# Substitutions in a minibinder against distal tail protein pb9

The target was the distal tail protein pb9 B domain-containing protein, or possibly one domain of it.

Target sequence: MSGAFPTTDFNALNLKNNQKTLVSTTDSGKTFRRQIDGQRWSFTVSCPLKTRSNFAPIMAFIVKQRSQKENFTITFPLDALGSETGTVKVNGAHSAGDTTITVDGHAGDTAGSFKAGDLIKFSGHSKVYMIVADVTPSSNASTLTIEPPLTTALSDNETLTYDSIPFTVHLQTDLQEFETNANDKDGNLLFSYEFDVIESI

Starting binder sequence: HLSKEEKQKIEDKRFDELMKEFNRQLLEFEKNHKKALKEFKKKHPGGSLDDFNALWKKLFKEFMKNFMEKALSELMGILS

In silico complex, binder last:
């Protein structure tokens, strides 16, 4: 782990659900499909028009990641759709492979506490999950339906992160674009960058 | 034979030196562009900046490519 990406002032484009499926054909000609790798989220980090002083730390960070080939965290800038504000915690232990997670600690029983498309993370591990059905709590508790299925077992009382989601990622390709496209009013160059990341498992 | 901690310390020092050099070179690139922009505007008052900007975009790409290749080669060389 080589640290956190030094800014949240960027666009996250093309959030992608990457799942690999093994397709095999038997001697009888039957086709079987199964997922052979864990699901991974990926997206493009894009930030236009930075001053030199704001650009240089980004370049330094990228050089460090490429030279050390380590994972880093990057906070996703997507706002949550749901209205939740409580300290939500896992209620009871859950097994890897589970697609439903019981939780409590909602601030109230408001419809749309979580909404389909919202991203969440559990305190016990780095994997990011998506809520796939809207949630209305009852007695400050609910059951979440997630994609992908849990990759790691959950302990009771693990804290749920549902805002400012830190993805653990690595650079997906060796190609990063660094450009200068404009000048400020004083003739100083402005810089931009773009690169792809994929969740590390 | 170097320990993992000794290799990391050497790599961190080399990285810091490379980033100081990068910052120095990037500042110089910016100064050269600003000087060239002022001279271009003086020679071509009211003229289009399209060809000028395209040239400097290409120069920046070459600058970044050359720096990245050098930096990675030097940092990877410590580990080899």

Binding was never measured, so every structure and outcome here is a computed prediction.

## Along the target's helical face

The first step changed binder Phe15 to His, Lys57 to Arg and Leu59 to Lys, which appeared to improve predicted binding greatly. On the binder's first helix, Phe15 had rested against target Ala60, Val63 and Lys64. His15 gave up Val63 but added a hydrogen bond to the Ala60 backbone, something phenylalanine cannot do. On the second helix, Arg57 only grazed target Thr180 where lysine had formed a salt bridge with Glu179, and position 59 made no lasting contact either way.

Elsewhere, binder Glu11 gained hydrogen bonds to target Ser67 and Gln68, binder Leu79 reached Gln68, and binder Phe67 left target Met59. The new hydrogen bonds may have helped, though no single substitution could be credited. All three entered the parent sequence, the best design so far and the basis of each new step.

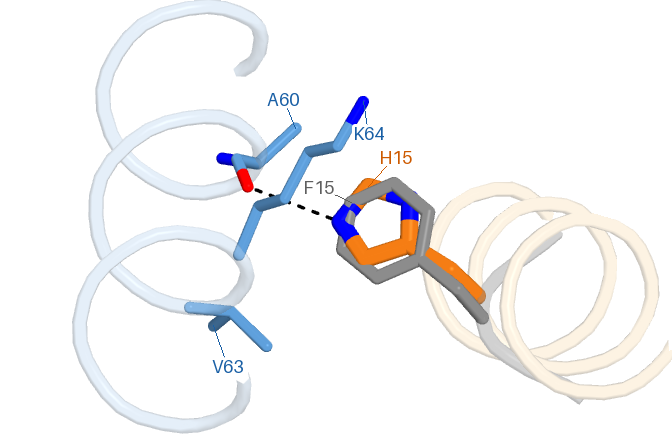
Binder Phe15 to His beside target Ala60, Val63 and Lys64, with the old side chain gray, the new one orange and the target's residues blue. The close-ups each come from a single predicted structure, whose polar contacts are dashed; the text follows the consensus of the predictions, so the two can differ.

Changing Leu27 to Lys, Phe60 to Lys and Met64 to Tyr was predicted to be highly unfavorable for binding. The variant could not be placed reliably on the target. In the parent sequence, Leu27 touched target Arg52, Phe60 lay among target Phe55, Phe178, Glu179, Thr180 and Phe191, and Met64 met target Phe55, Met59 and Phe178. Burying a charged lysine among those aromatic rings was one plausible cost.

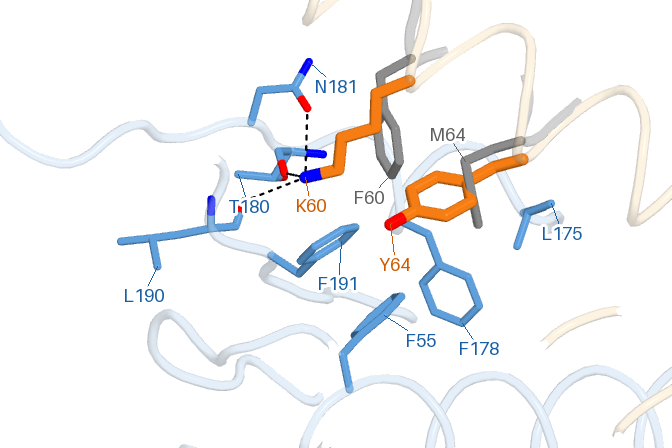
Binder Phe60 to Lys and Met64 to Tyr, near target Phe55, Phe178 and Phe191.

The variant with His15 to Phe, Glu30 to Trp and Leu72 to Thr, set against the parent sequence, was modelled as a much weaker binder. Its position on the target was uncertain. Tryptophan could not have kept the salt bridge from Glu30 to target Arg52, and the glutamate had also hydrogen-bonded to the target's Leu189 backbone. The other substitutions removed the polar ring of His15 and shortened a side chain lying against target Arg66 and Ser67, so any of them might have contributed.

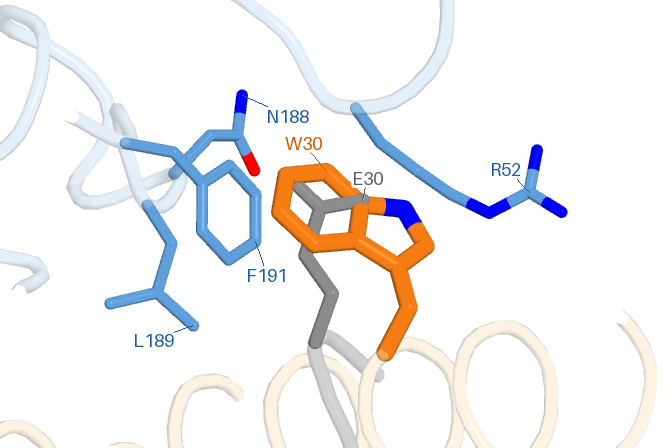
Binder Glu30 to Trp, with target Arg52, Asn188, Leu189 and Phe191.

## The loop around target Asn188 and the helical face

With Lys34 to Met, Leu72 to Gly and Leu75 to Pro, predicted binding went down sharply, and no dependable complex emerged. Binder Lys34 had hydrogen-bonded to Asn188 and the Asp186 backbone in a target loop, a job methionine cannot do. Both leucines had leaned on target Ser67. Glycine and proline also tend to destabilize helices, so the binder's fold may have suffered too.

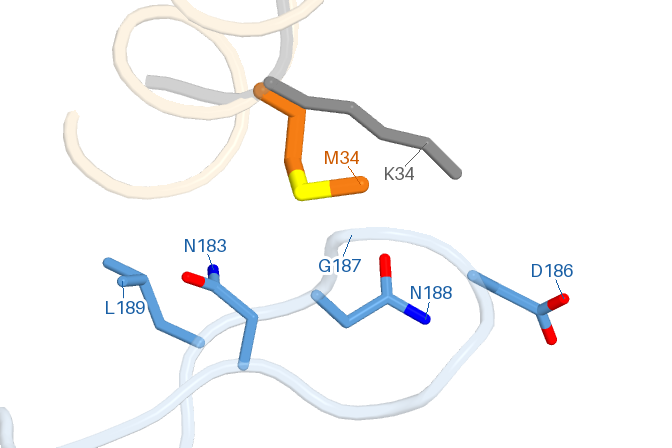
Binder Lys34 to Met, overlaid on the parent sequence's pose near target Asp186, Gly187 and Asn188.

Judged against the parent sequence, Leu26 to Met conferred greatly diminished binding in the prediction. Binder Leu26, on the first helix, sat against target Arg52, Phe55 and Phe191. Methionine lost Phe55, while binder Glu30 and Lys34 lost their hydrogen bonds to the target loop's backbone. Since both side chains are hydrophobic, leucine's branched shape probably mattered.

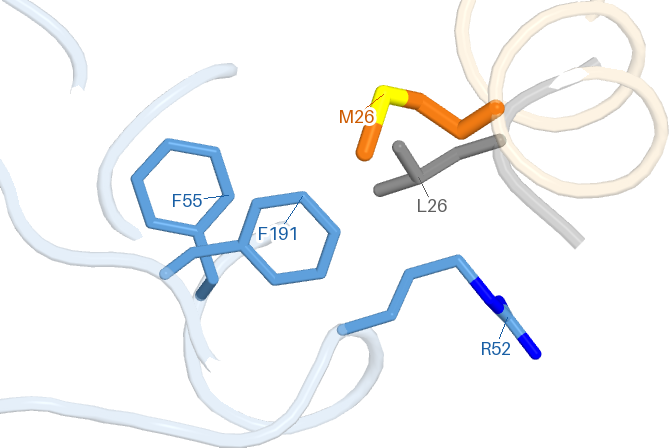
Binder Leu26 to Met, with target Arg52, Phe55 and Phe191.

His15 to Tyr in the binder, compared with the parent sequence, produced far looser predicted binding. There was no trustworthy arrangement in which to inspect new contacts. The longer tyrosine may have been unable to reproduce histidine's hydrogen bond to the backbone of target Ala60.

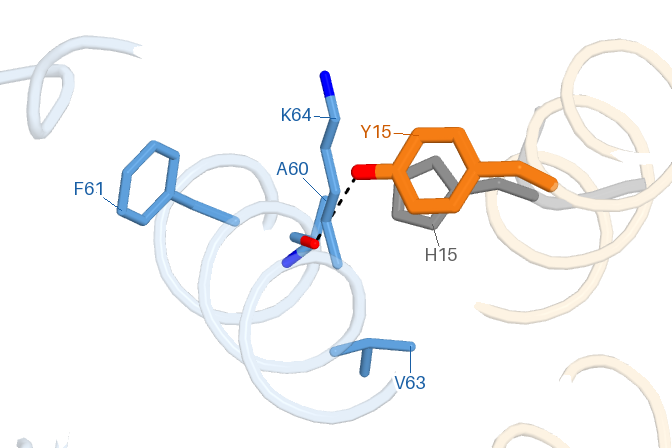
Binder His15 to Tyr, with target Ala60, Phe61, Val63 and Lys64.

## Around target Val63, Ser67 and Gln68

Glu11 to Tyr appeared to improve binding in the model. Binder Glu11, early in the first helix, had hydrogen-bonded to target Ser67 and Gln68. Tyrosine kept the bond to Ser67 and lay against both residues, so the ring's broader surface may have outweighed the lost bond to Gln68. Tyr11 joined the parent sequence.

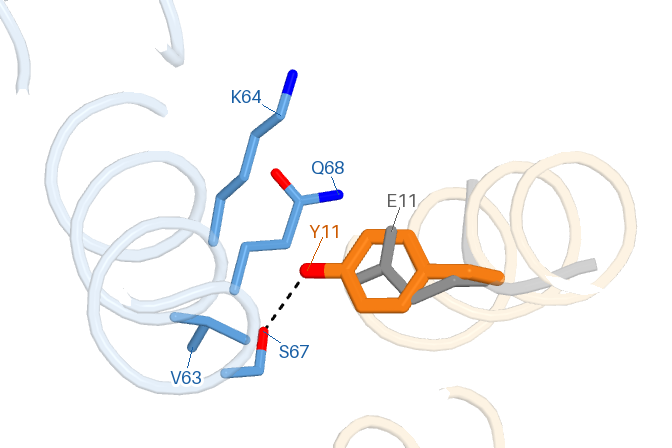
Binder Glu11 to Tyr, with target Val63, Lys64, Ser67 and Gln68.

Ala71 to Phe was computed to be strongly unfavorable for binding. Binder Ala71, on the second helix, only brushed target Val63, and phenylalanine found no stable partner. Binder Phe67 regained target Met59, but binder Met64 and Met68 lost target Phe55 and Phe178, respectively. The added bulk may have shifted how the helix sat.

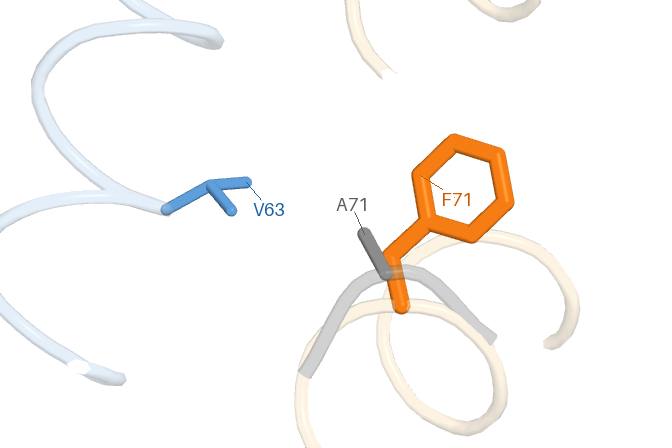
Binder Ala71 to Phe, beside target Val63.

## The strand around target Phe178 and its neighbors

The Arg57 to Phe variant, set against the parent sequence, was a weaker predicted binder. Binder Arg57 by now rested on target Asn181. Phenylalanine lay on target Glu179 instead, and binder Met68 lost target Phe178. A nonpolar ring was probably a poorer match for this polar, acidic edge.

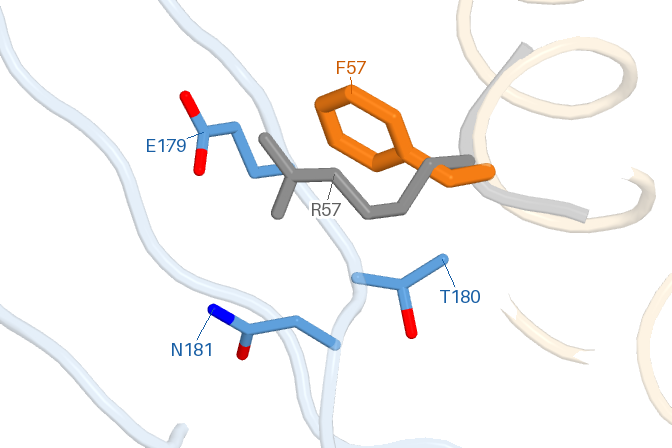
Binder Arg57 to Phe, with target Glu179, Thr180 and Asn181.

When a step combined Phe22 to Leu, Leu27 to Ala and Met64 to Phe, modelled binding fell steeply. Binder Leu22 kept target Met59 but lost Ala56, binder Ala27 still touched target Arg52, and binder Phe64 lost methionine's contact with target Phe55. Binder Met68 also came away from target Met59 and Phe178. Thinner hydrophobic packing was a likely cause, though it could not be traced to one substitution.

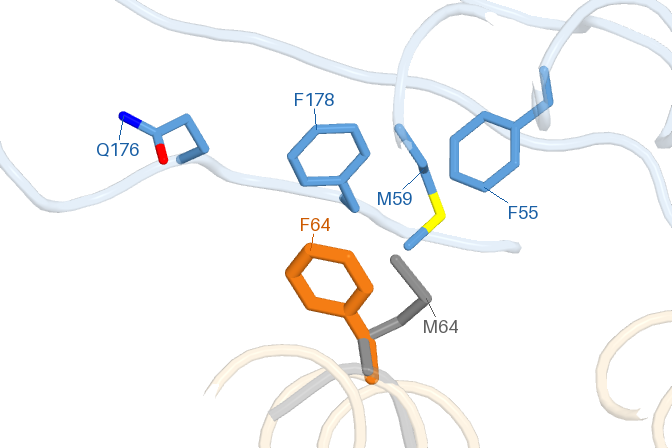
Binder Met64 to Phe, with target Phe55, Met59, Gln176 and Phe178.

Judged against the parent sequence, Leu37 to Ser conferred essentially no change in expected binding. Binder Leu37 had only skimmed target Asn183 and serine made no persistent contact, so there was presumably little to lose. The parent sequence kept leucine.

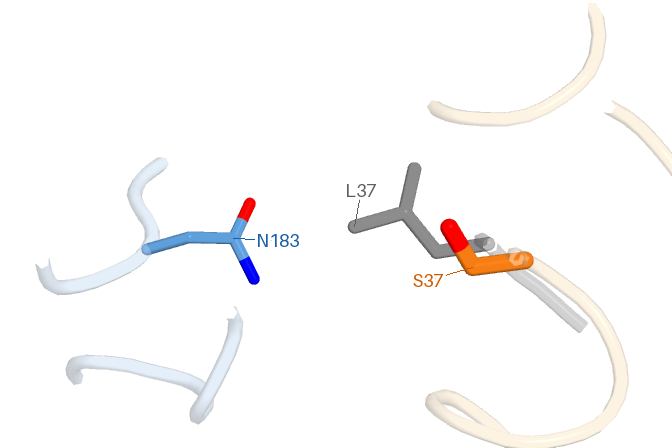
Binder Leu37 to Ser, beside target Asn183.

## The surfaces near target Ser67 and Arg52

Lys34 to Ser, Arg57 to Trp and Leu72 to Tyr together produced much looser computed binding than the parent sequence. Binder Ser34 lost lysine's hold on target Asp186, Gly187 and Asn188. Trp57 moved from target Asn181 onto Phe178, Glu179 and Thr180, while Tyr72 kept target Arg66 but lost Ser67. Releasing the loop may have hurt, but the effects could not be separated.

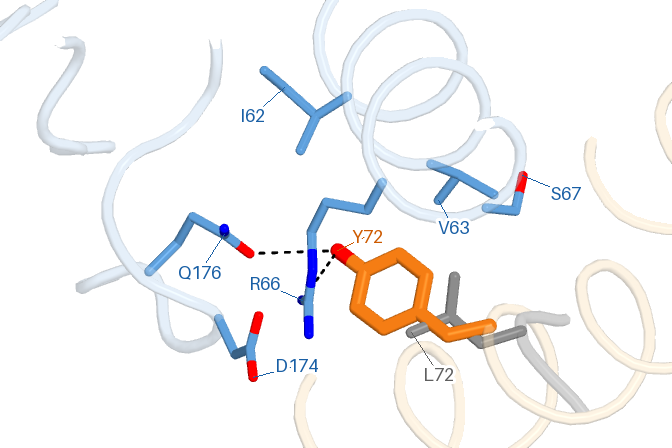
Binder Leu72 to Tyr, near target Val63, Arg66 and Ser67.

Tyr11 to His, Lys43 to Glu and Gly77 to Ala appeared to have no real effect on predicted binding. Binder His11 preserved the hydrogen bond to target Ser67 and the packing against Gln68, suggesting that another polar ring could serve here. Binder positions 43 and 77 had no regular target contact before or after. These substitutions were not carried forward.

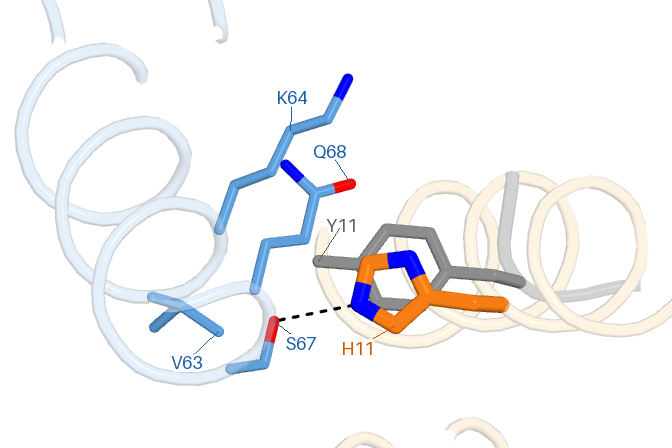
Binder Tyr11 to His, with target Val63, Lys64, Ser67 and Gln68.

Leu26 to Lys was very unfavorable for binding in the model. Like methionine, lysine kept target Arg52 and Phe191 but lost Phe55, and binder Glu30 again lost its hydrogen bond to the target's Leu189 backbone. An unbranched chain seemed once more to fit poorly. Repulsion may have added to the cost, with binder Lys26 and Lys34 now both near the positive target Arg52.

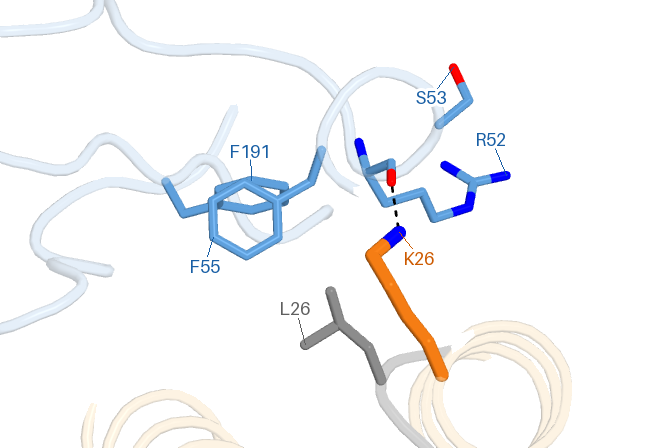
Binder Leu26 to Lys, with target Arg52, Ser53, Phe55 and Phe191.

The Leu75 to Thr variant was predicted to be a far weaker binder than the parent sequence. Binder Leu75, late in the second helix, had pressed against target Ser67, whereas threonine scarcely reached it or Val63. A shorter side chain less suited to helices may have loosened this end. However, binder Tyr11, Lys61 and Ala71 all gained packing, so the contacts did not fully explain the drop.

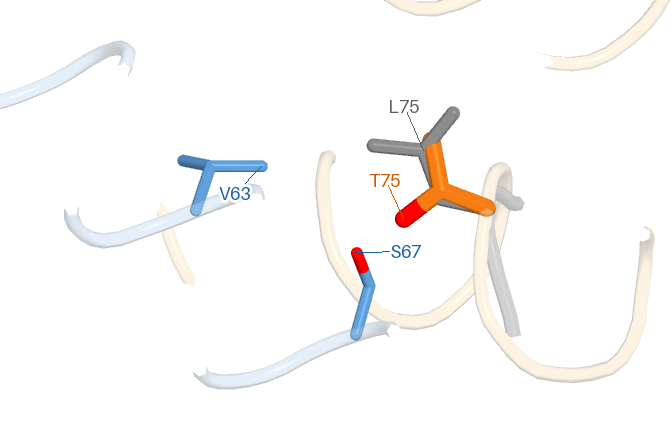
Binder Leu75 to Thr, with target Val63 and Ser67.

## The whole interface

The best design carried Glu11 to Tyr, Phe15 to His, Lys57 to Arg and Leu59 to Lys. It was predicted to bind far better than the starting design, with a confidently modelled interface.

Final binder sequence: HLSKEEKQKIYDKRHDELMKEFNRQLLEFEKNHKKALKEFKKKHPGGSLDDFNALWRKKFKEFMKNFMEKALSELMGILS

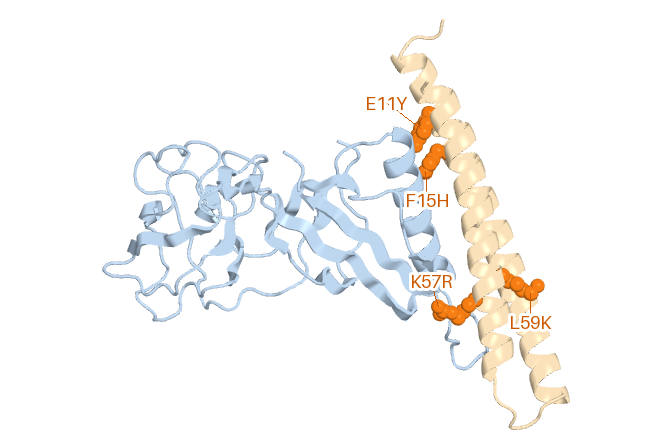
The final complex, with the target pale blue, the binder pale orange and the side chains that differ from the start as orange spheres.

The predictions favored a hydrophobic center, with binder Phe22, Leu26, Phe60, Met64 and Met68 covering target Phe55, Met59, Phe178 and Phe191. The clearest evidence was for leucine at 26, since the others were changed only in groups or not at all. Along the target's helical face, the model preferred a hydrogen-bonding ring at binder position 11, histidine at 15, a small residue at 71 and leucine at 75. Combined substitutions also suggested keeping binder Glu30 for target Arg52, Lys34 for the target loop and Leu72 for target Arg66 and Ser67.

The predictions argued against methionine or lysine at binder position 26, tyrosine at 15, phenylalanine in place of Arg57 or Ala71, and threonine at 75. With less certainty, they also disfavored a charge at 60 and helix-breaking residues at 72 and 75.